Scientist: The target is XisI, from Cyanophyceae: MERLEYYRECIQKLLMEYSQGKTIDGEIDIEIIFDTQRDRYLLVNLGWNEHRRIYNCILHLEIKNGQIWIQRNQTDIKIAEKLVEIGIPKQDIILGLQPVYVREDTGFGVA

The starting antibody Fv is: VH: QVQLVQSGAEVRKPGASVKVSCKASGDISSNYAVSWVRQAPGQGLEWMGGIIPYLDIINYAQAFQGRVTITANESTSTAYMELSSLRSEDTAIYYCARLDQSLLSLDYWGAGTLVTVSS VL: DIQMTQSPSTLSASIGDRVTITCRASEGISDYLAWYQQKPGKAPKLLIYKADKLQSGAPSRFSGSGSGTDFTLTISSLQPDDFATYYCQQYTNGIFTFGGGTKLEIK

Predicted starting complex, target first:
Amino acid sequence: MERLEYYRECIQKLLMEYSQGKTIDGEIDIEIIFDTQRDRYLLVNLGWNEHRRIYNCILHLEIKNGQIWIQRNQTDIKIAEKLVEIGIPKQDIILGLQPVYVREDTGFGVA
Amino acid sequence: QVQLVQSGAEVRKPGASVKVSCKASGDISSNYAVSWVRQAPGQGLEWMGGIIPYLDIINYAQAFQGRVTITANESTSTAYMELSSLRSEDTAIYYCARLDQSLLSLDYWGAGTLVTVSS
Amino acid sequence: DIQMTQSPSTLSASIGDRVTITCRASEGISDYLAWYQQKPGKAPKLLIYKADKLQSGAPSRFSGSGSGTDFTLTISSLQPDDFATYYCQQYTNGIFTFGGGTKLEIK
Repeated sequence: MERLEYYRECIQKLLMEYSQGKTIDGEIDIEIIFDTQRDRYLLVNLGWNEHRRIYNCILHLEIKNGQIWIQRNQTDIKIAEKLVEIGIPKQDIILGLQPVYVREDTGFGVA
Repeated sequence: QVQLVQSGAEVRKPGASVKVSCKASGDISSNYAVSWVRQAPGQGLEWMGGIIPYLDIINYAQAFQGRVTITANESTSTAYMELSSLRSEDTAIYYCARLDQSLLSLDYWGAGTLVTVSS
Repeated sequence: DIQMTQSPSTLSASIGDRVTITCRASEGISDYLAWYQQKPGKAPKLLIYKADKLQSGAPSRFSGSGSGTDFTLTISSLQPDDFATYYCQQYTNGIFTFGGGTKLEIK
């Protein structure tokens, strides 16, 4: 399997696995948004908590220049560690939710 | 502690197929990932492919693409490797080994299954 | 595919010697490298994972070092039980590759 095809498969399968853990509040769904042409992969909470509108992106991963960017992670899943465990090299994992000067000390890639 | 129990030795003619099983037992936790590695007599280790069942990810070495099929039955903690179009060069010991995803390595190995292909 | 070049292919040494075995990857593999020991008629055993981490139960005389492309396995004081064949192995992008092996023999 080509390297980027492997990355796409891993991202989609990891996010799908998480999405099966729907929240306890049955009025809130996880919407799955996969754009494999632009390599943008999102999970979005949508719904209502009584009178409160719930709308927020909980996971946003993307592939840019052959690297996996973690742009947002509001879950308890350690996404970067999960990617390492299935063999994705640390230099190809970018902690986009951190400023560049922080990334230099993480052991992951610095784009 | 993990044990990997492999099926018994096999003898085949060239052109046939062989299917080897690998059953995991013991403290295997929720994730069971398996690789298949062969070793011809007097030769080194050669990775053939592996499976990460809970993500349904299967990877094959390029040299075996199209001849090897790796499957798993999660309910029985058993992995299978089938090698088709056998040749005499496929005579080897076939090991299964568990991928510990945290260690990025093969931490437990089966005892091996001898496959003999004689013309 | 990433090629793993292991050297030497055969090494003769005496009990008590300090021994080093090297492994080179054709591309950078970070620290995604393991070392295995194999005795005749037995399955390989994991010794070192993530380049420099000693596997539980492995003797402390074994150590690993390296990152990127160049890696070393060191035995600080060779014991009779250490005469075996050693393999390095990389794991990236879901693909494993083994080095050709180093047979360690009694001098």

Colleague: All structures and binding effects here are inferred by computation, not observed.

Scientist: Numbering sequentially along each chain, what does light-chain S30D do? This CDR-L1 serine only grazes target K90 and Q91.

Colleague: The variant is more likely to bind, by the model, and becomes the reference. The aspartate hydrogen-bonds to the backbone of target K90, which plausibly anchors the loop. Elsewhere, heavy-chain D56 gains a salt bridge to target K13, while light-chain Y91 loses its hydrogen bond to the target's I86 backbone.

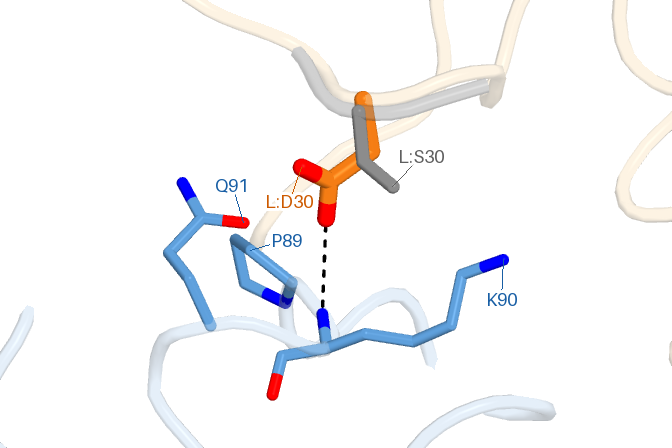
Light-chain S30D beside target P89, K90 and Q91, with the old side chain gray, the new one orange and the target blue. Here and below, any dashes link polar atoms that lie close in one sampled model; the description keeps to bonds found in a majority of the models.

Scientist: What about heavy-chain I57T with light-chain D30T? I57, in CDR-H2, rests against target C10 and K13, and D30 makes that bond to K90.

Colleague: The calculation strongly disfavors the pair and finds no reliable binding geometry. Threonine offers less hydrophobic surface at one site and removes the charge at the other, so either substitution could be responsible.

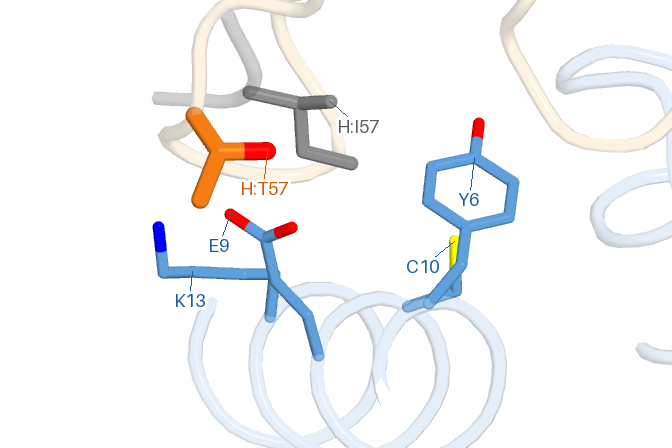
Heavy-chain I57T, overlaid on the earlier pose, near target Y6, E9, C10 and K13.

Scientist: Heavy-chain S102, in CDR-H3, brushes target E85. How does S102M fare?

Colleague: It is much less likely to bind, by the model, and cannot be placed with confidence. A nonpolar chain may suit the neighboring acid poorly, though serine's faint contact hardly explains so large a drop.

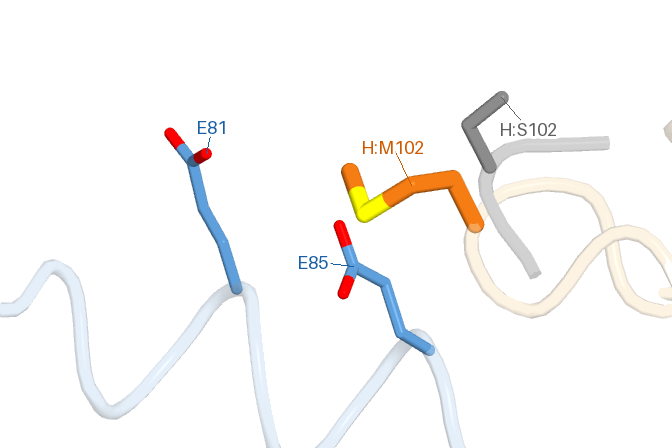
Heavy-chain S102M, overlaid on the earlier pose, near target E81 and E85.

Scientist: And heavy-chain L104G? That CDR-H3 leucine lies against target V84 and E85.

Colleague: This is heavily disfavored by the calculation, with no dependable pose. Glycine removes the side chain covering that piece of helix and may also loosen the loop.

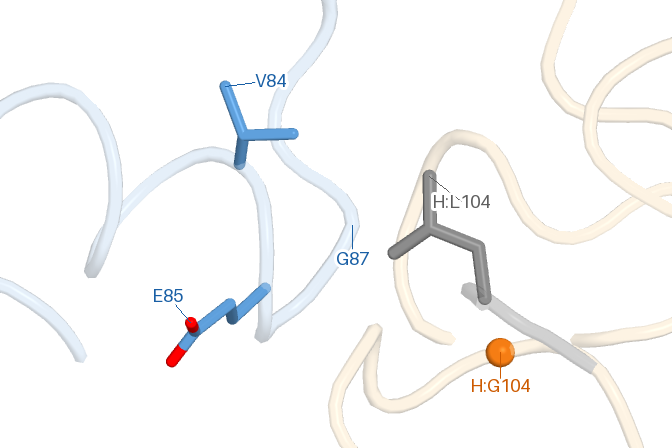
Heavy-chain L104G, overlaid on the earlier pose, near target V84, E85 and G87.

Scientist: Light-chain Y91, in CDR-L3, contacts target I86 and G87. What happens with Y91R?

Colleague: By the model, binding becomes far less likely, and the complex has no trustworthy arrangement. A long, positively charged side chain is probably hard to accommodate against these uncharged residues.

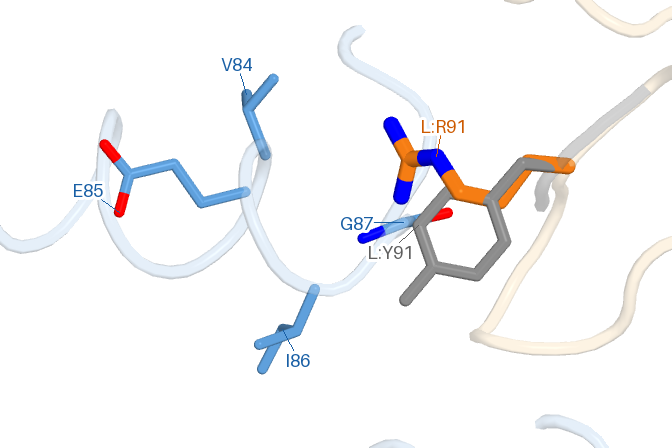
Light-chain Y91R, overlaid on the earlier pose, near target V84, E85, I86 and G87.

Scientist: And if that tyrosine against target I86 and G87 becomes serine, light-chain Y91S?

Colleague: The calculation favors it, and it becomes the reference. Serine only skims target G87, but heavy-chain L104 now reaches that glycine, while light-chain N93 loses a hydrogen bond to target Y7. A small residue may let the target's loop settle between the chains, which would also fit arginine's result.

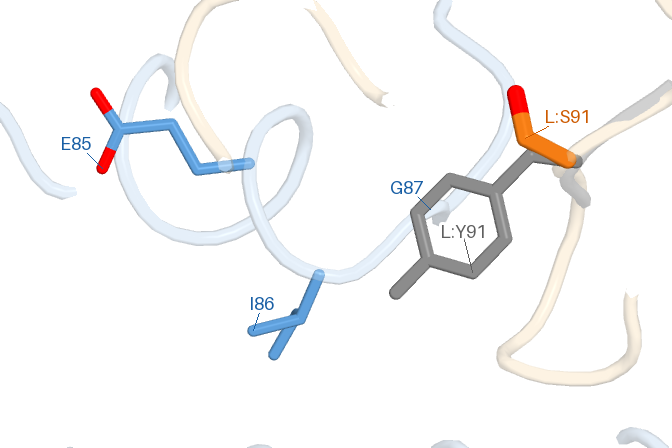
Light-chain Y91S beside target E85, I86 and G87.

Scientist: What of heavy-chain P53V with light-chain N93Y? P53, in CDR-H2, has no lasting target contact. N93, in CDR-L3, touches target Y6 and P89 and shares a backbone hydrogen bond with G87.

Colleague: Together they are more likely to bind, by the model, and both enter the reference. Y93 keeps the backbone bond, hydrogen-bonds to target R3 and lies against R3, Y7 and P89. V53 still makes no consistent contact. In the heavy chain, I52 gains contact with target I86, D56 loses its salt bridge and L104 leaves target G87. The broad ring is a plausible cause, but the valine could contribute by reshaping its loop.

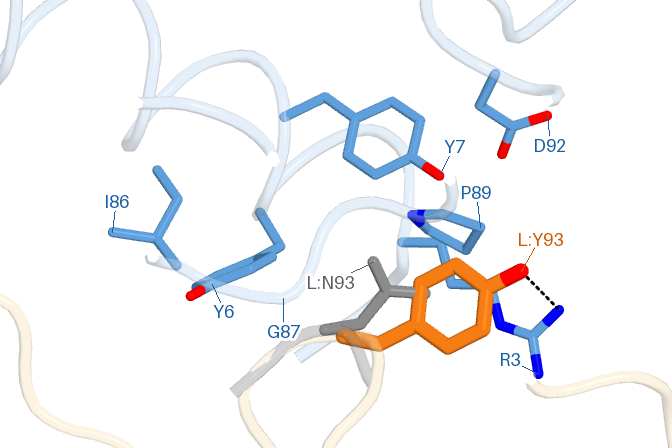
Light-chain N93Y among target R3, Y6, Y7, I86, G87, P89 and D92.

Scientist: Heavy-chain I57 now sits against target E9, C10 and K13. What does I57R do?

Colleague: It is sharply disfavored by the calculation, and no convincing pose emerges. Although target E9 could offer an opposite charge, K13 is positive, and this helix face may prefer a compact hydrophobic partner.

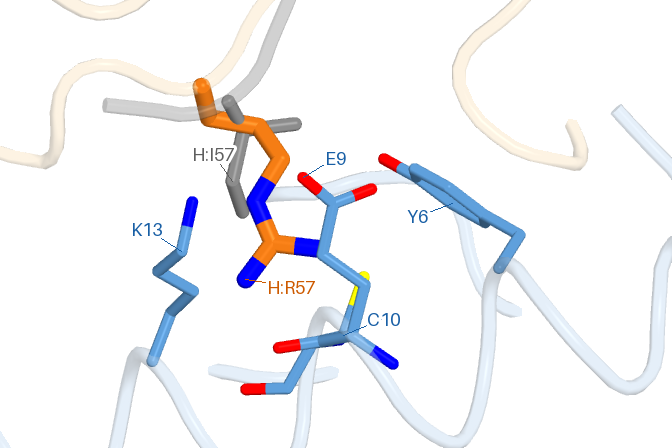
Heavy-chain I57R, overlaid on the earlier pose, near target Y6, E9, C10 and K13.

Scientist: Its neighbor, heavy-chain D56, has a backbone hydrogen bond to target K13. How about D56M?

Colleague: That variant is less likely to bind, by the model. The backbone bond survives, so the contacts don't explain the loss. Aspartate forms a salt bridge with K13 in some other variants, so its charge may help even without steady pairing.

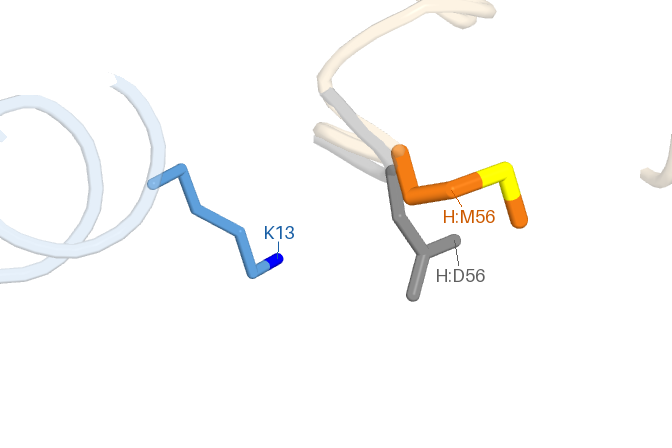
Heavy-chain D56M beside target K13.

Scientist: Light-chain Y32, in CDR-L1, touches target V84, G87, I88 and P89 and hydrogen-bonds to the backbone of I88 and K90. What does Y32M change?

Colleague: The calculation rates it about level, and the reference keeps tyrosine. Methionine holds on to target G87 and P89 but makes no hydrogen bonds. Light-chain D31 loses its salt bridge to target K90, while heavy-chain D56 regains its own to K13. That may compensate, or tyrosine's bonds may matter less than they appear to.

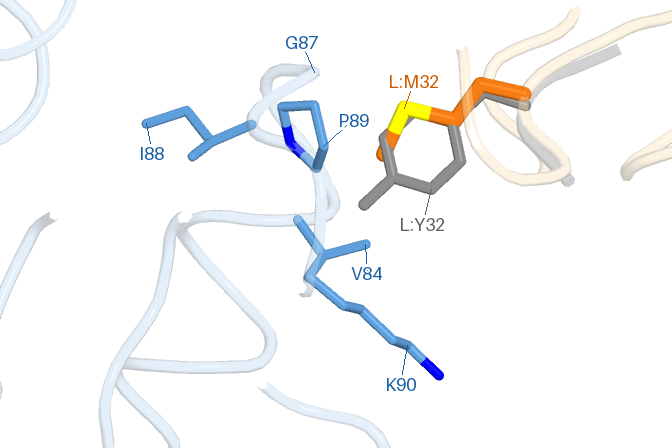
Light-chain Y32M beside target V84, G87, I88, P89 and K90.

Scientist: And heavy-chain Y54G with light-chain Y32W? Y54, in CDR-H2, leans on target E17, and Y32 has those contacts from V84 to K90.

Colleague: The model makes this combination far less likely to bind and gives no credible placement. Glycine gives up the ring against E17, and tryptophan may crowd the target's loop. Their effects can't be separated.

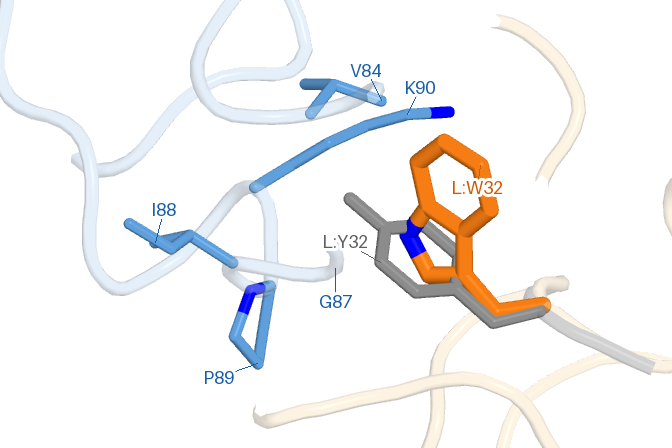
Light-chain Y32W, overlaid on the earlier pose, near target V84, G87, I88, P89 and K90.

Scientist: What about heavy-chain N59D with light-chain Y93V? N59, in CDR-H2, lightly touches target M1 and Y6, while Y93 engages target R3, Y7, G87 and P89.

Colleague: The pair is strongly disfavored by the calculation, and its pose is unresolved. Valine lacks tyrosine's reach and hydroxyl, but the added charge at heavy-chain 59 could also be at fault.

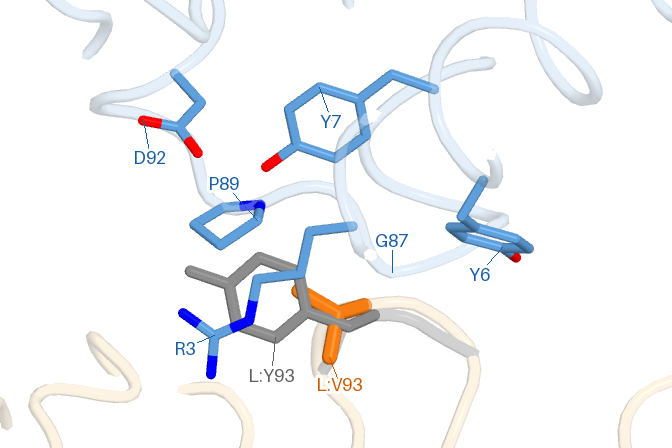
Light-chain Y93V, overlaid on the earlier pose, near target R3, Y6, Y7, G87, P89 and D92.

Scientist: Then light-chain Y93E alone, replacing the ring that meets target R3, Y7 and P89?

Colleague: Binding is much less likely, by the model. Glutamate forms a salt bridge with target R3 and keeps the P89 contact and G87 backbone bond, and heavy-chain I57 gains contact with target Y6. However, glutamate loses target Y7 and sits near the negative D92. Repulsion and lost aromatic contact probably outweigh the salt bridge.

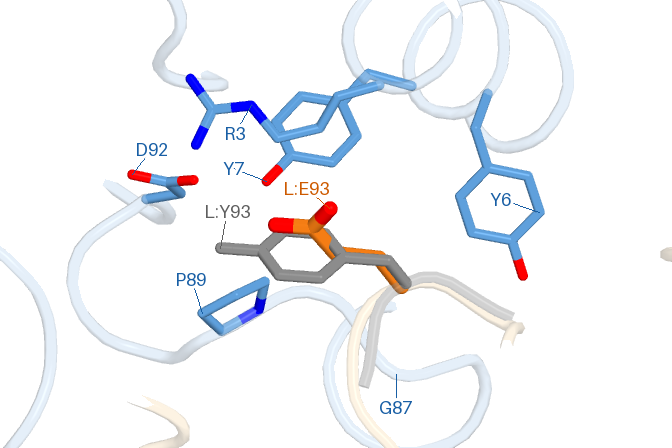
Light-chain Y93E among target R3, Y6, Y7, G87, P89 and D92.

Scientist: How does heavy-chain L104V do, where leucine covers target V84 and E85?

Colleague: The calculation disfavors it. Valine makes only glancing contact with target V84, E85 and G87, and light-chain Y32 loses its bond to the target's K90 backbone. Given glycine's larger drop, this site seems to need leucine's length.

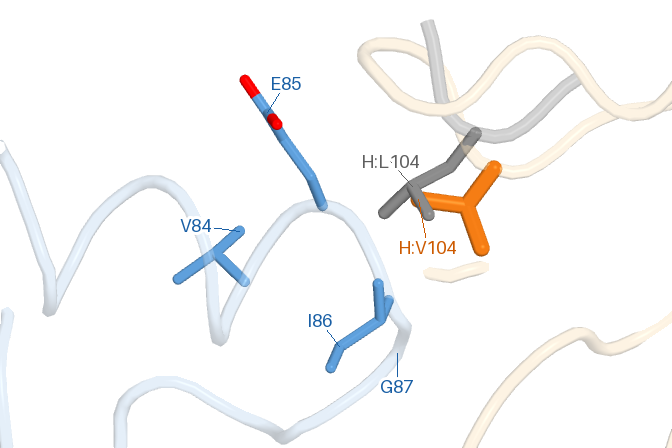
Heavy-chain L104V beside target V84, E85, I86 and G87.

Scientist: And heavy-chain S102Y, at the serine that brushes target E85?

Colleague: It is less likely to bind, by the model, even though the ring now lies against E85. The contacts don't explain why. Methionine also fared badly, so a small polar residue may suit this loop better.

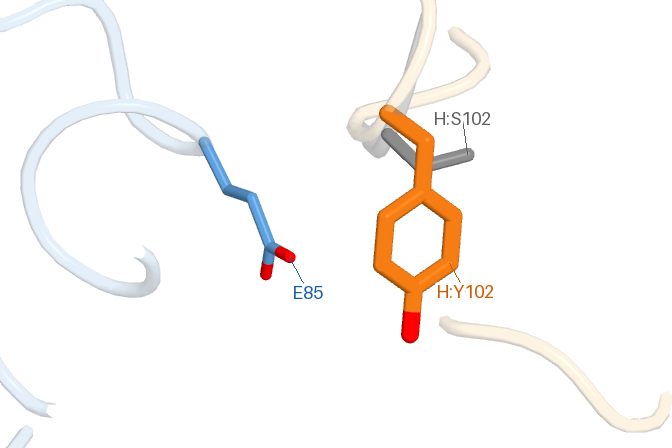
Heavy-chain S102Y beside target E85.

Scientist: Which design comes out best overall?

Colleague: The reference carrying heavy-chain P53V and light-chain S30D, Y91S and N93Y. By the model, it is far more likely to bind than the start, and its interface is confidently predicted.

Its sequence is: VH: QVQLVQSGAEVRKPGASVKVSCKASGDISSNYAVSWVRQAPGQGLEWMGGIIVYLDIINYAQAFQGRVTITANESTSTAYMELSSLRSEDTAIYYCARLDQSLLSLDYWGAGTLVTVSS VL: DIQMTQSPSTLSASIGDRVTITCRASEGIDDYLAWYQQKPGKAPKLLIYKADKLQSGAPSRFSGSGSGTDFTLTISSLQPDDFATYYCQQSTYGIFTFGGGTKLEIK

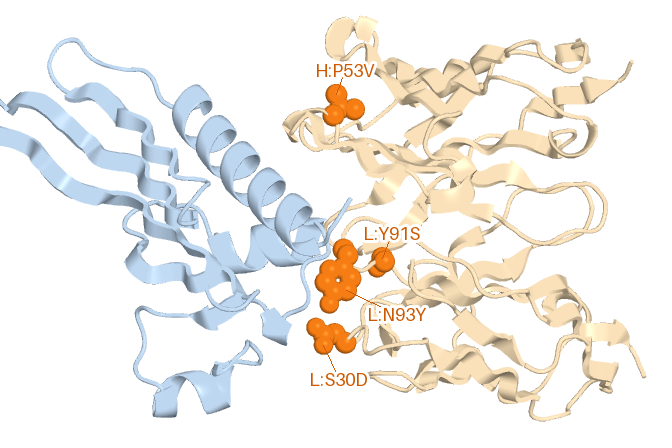
The final complex, with the target pale blue, the binder pale orange and side chains that differ from the start as orange spheres.

Scientist: So what does this target want from a binder?

Colleague: The predictions favor a close fit around target V84 to K90. That means leucine at heavy-chain 104, a small serine at light-chain 91, and tyrosine at light-chain 93 spanning target R3, Y7 and P89. Light-chain 32 covers the target's loop with tyrosine, though methionine does about as well. Acidic light-chain residues line the edge, with D30 and D31 at target K90 and E27 at R3.

Along the target helix from E9 to E17, the favored design presents heavy-chain Y54, L55 and I57 for hydrophobic contact, with D56 near target K13. Heavy-chain I52 and Q101 add contact with target I86 and E85, respectively.

The predictions argue against shortening heavy-chain 104, enlarging heavy-chain 102, putting methionine at heavy-chain 56, and placing arginine at heavy-chain 57 or light-chain 91. They also disfavor glutamate at light-chain 93, where pairing with target R3 brings it close to D92.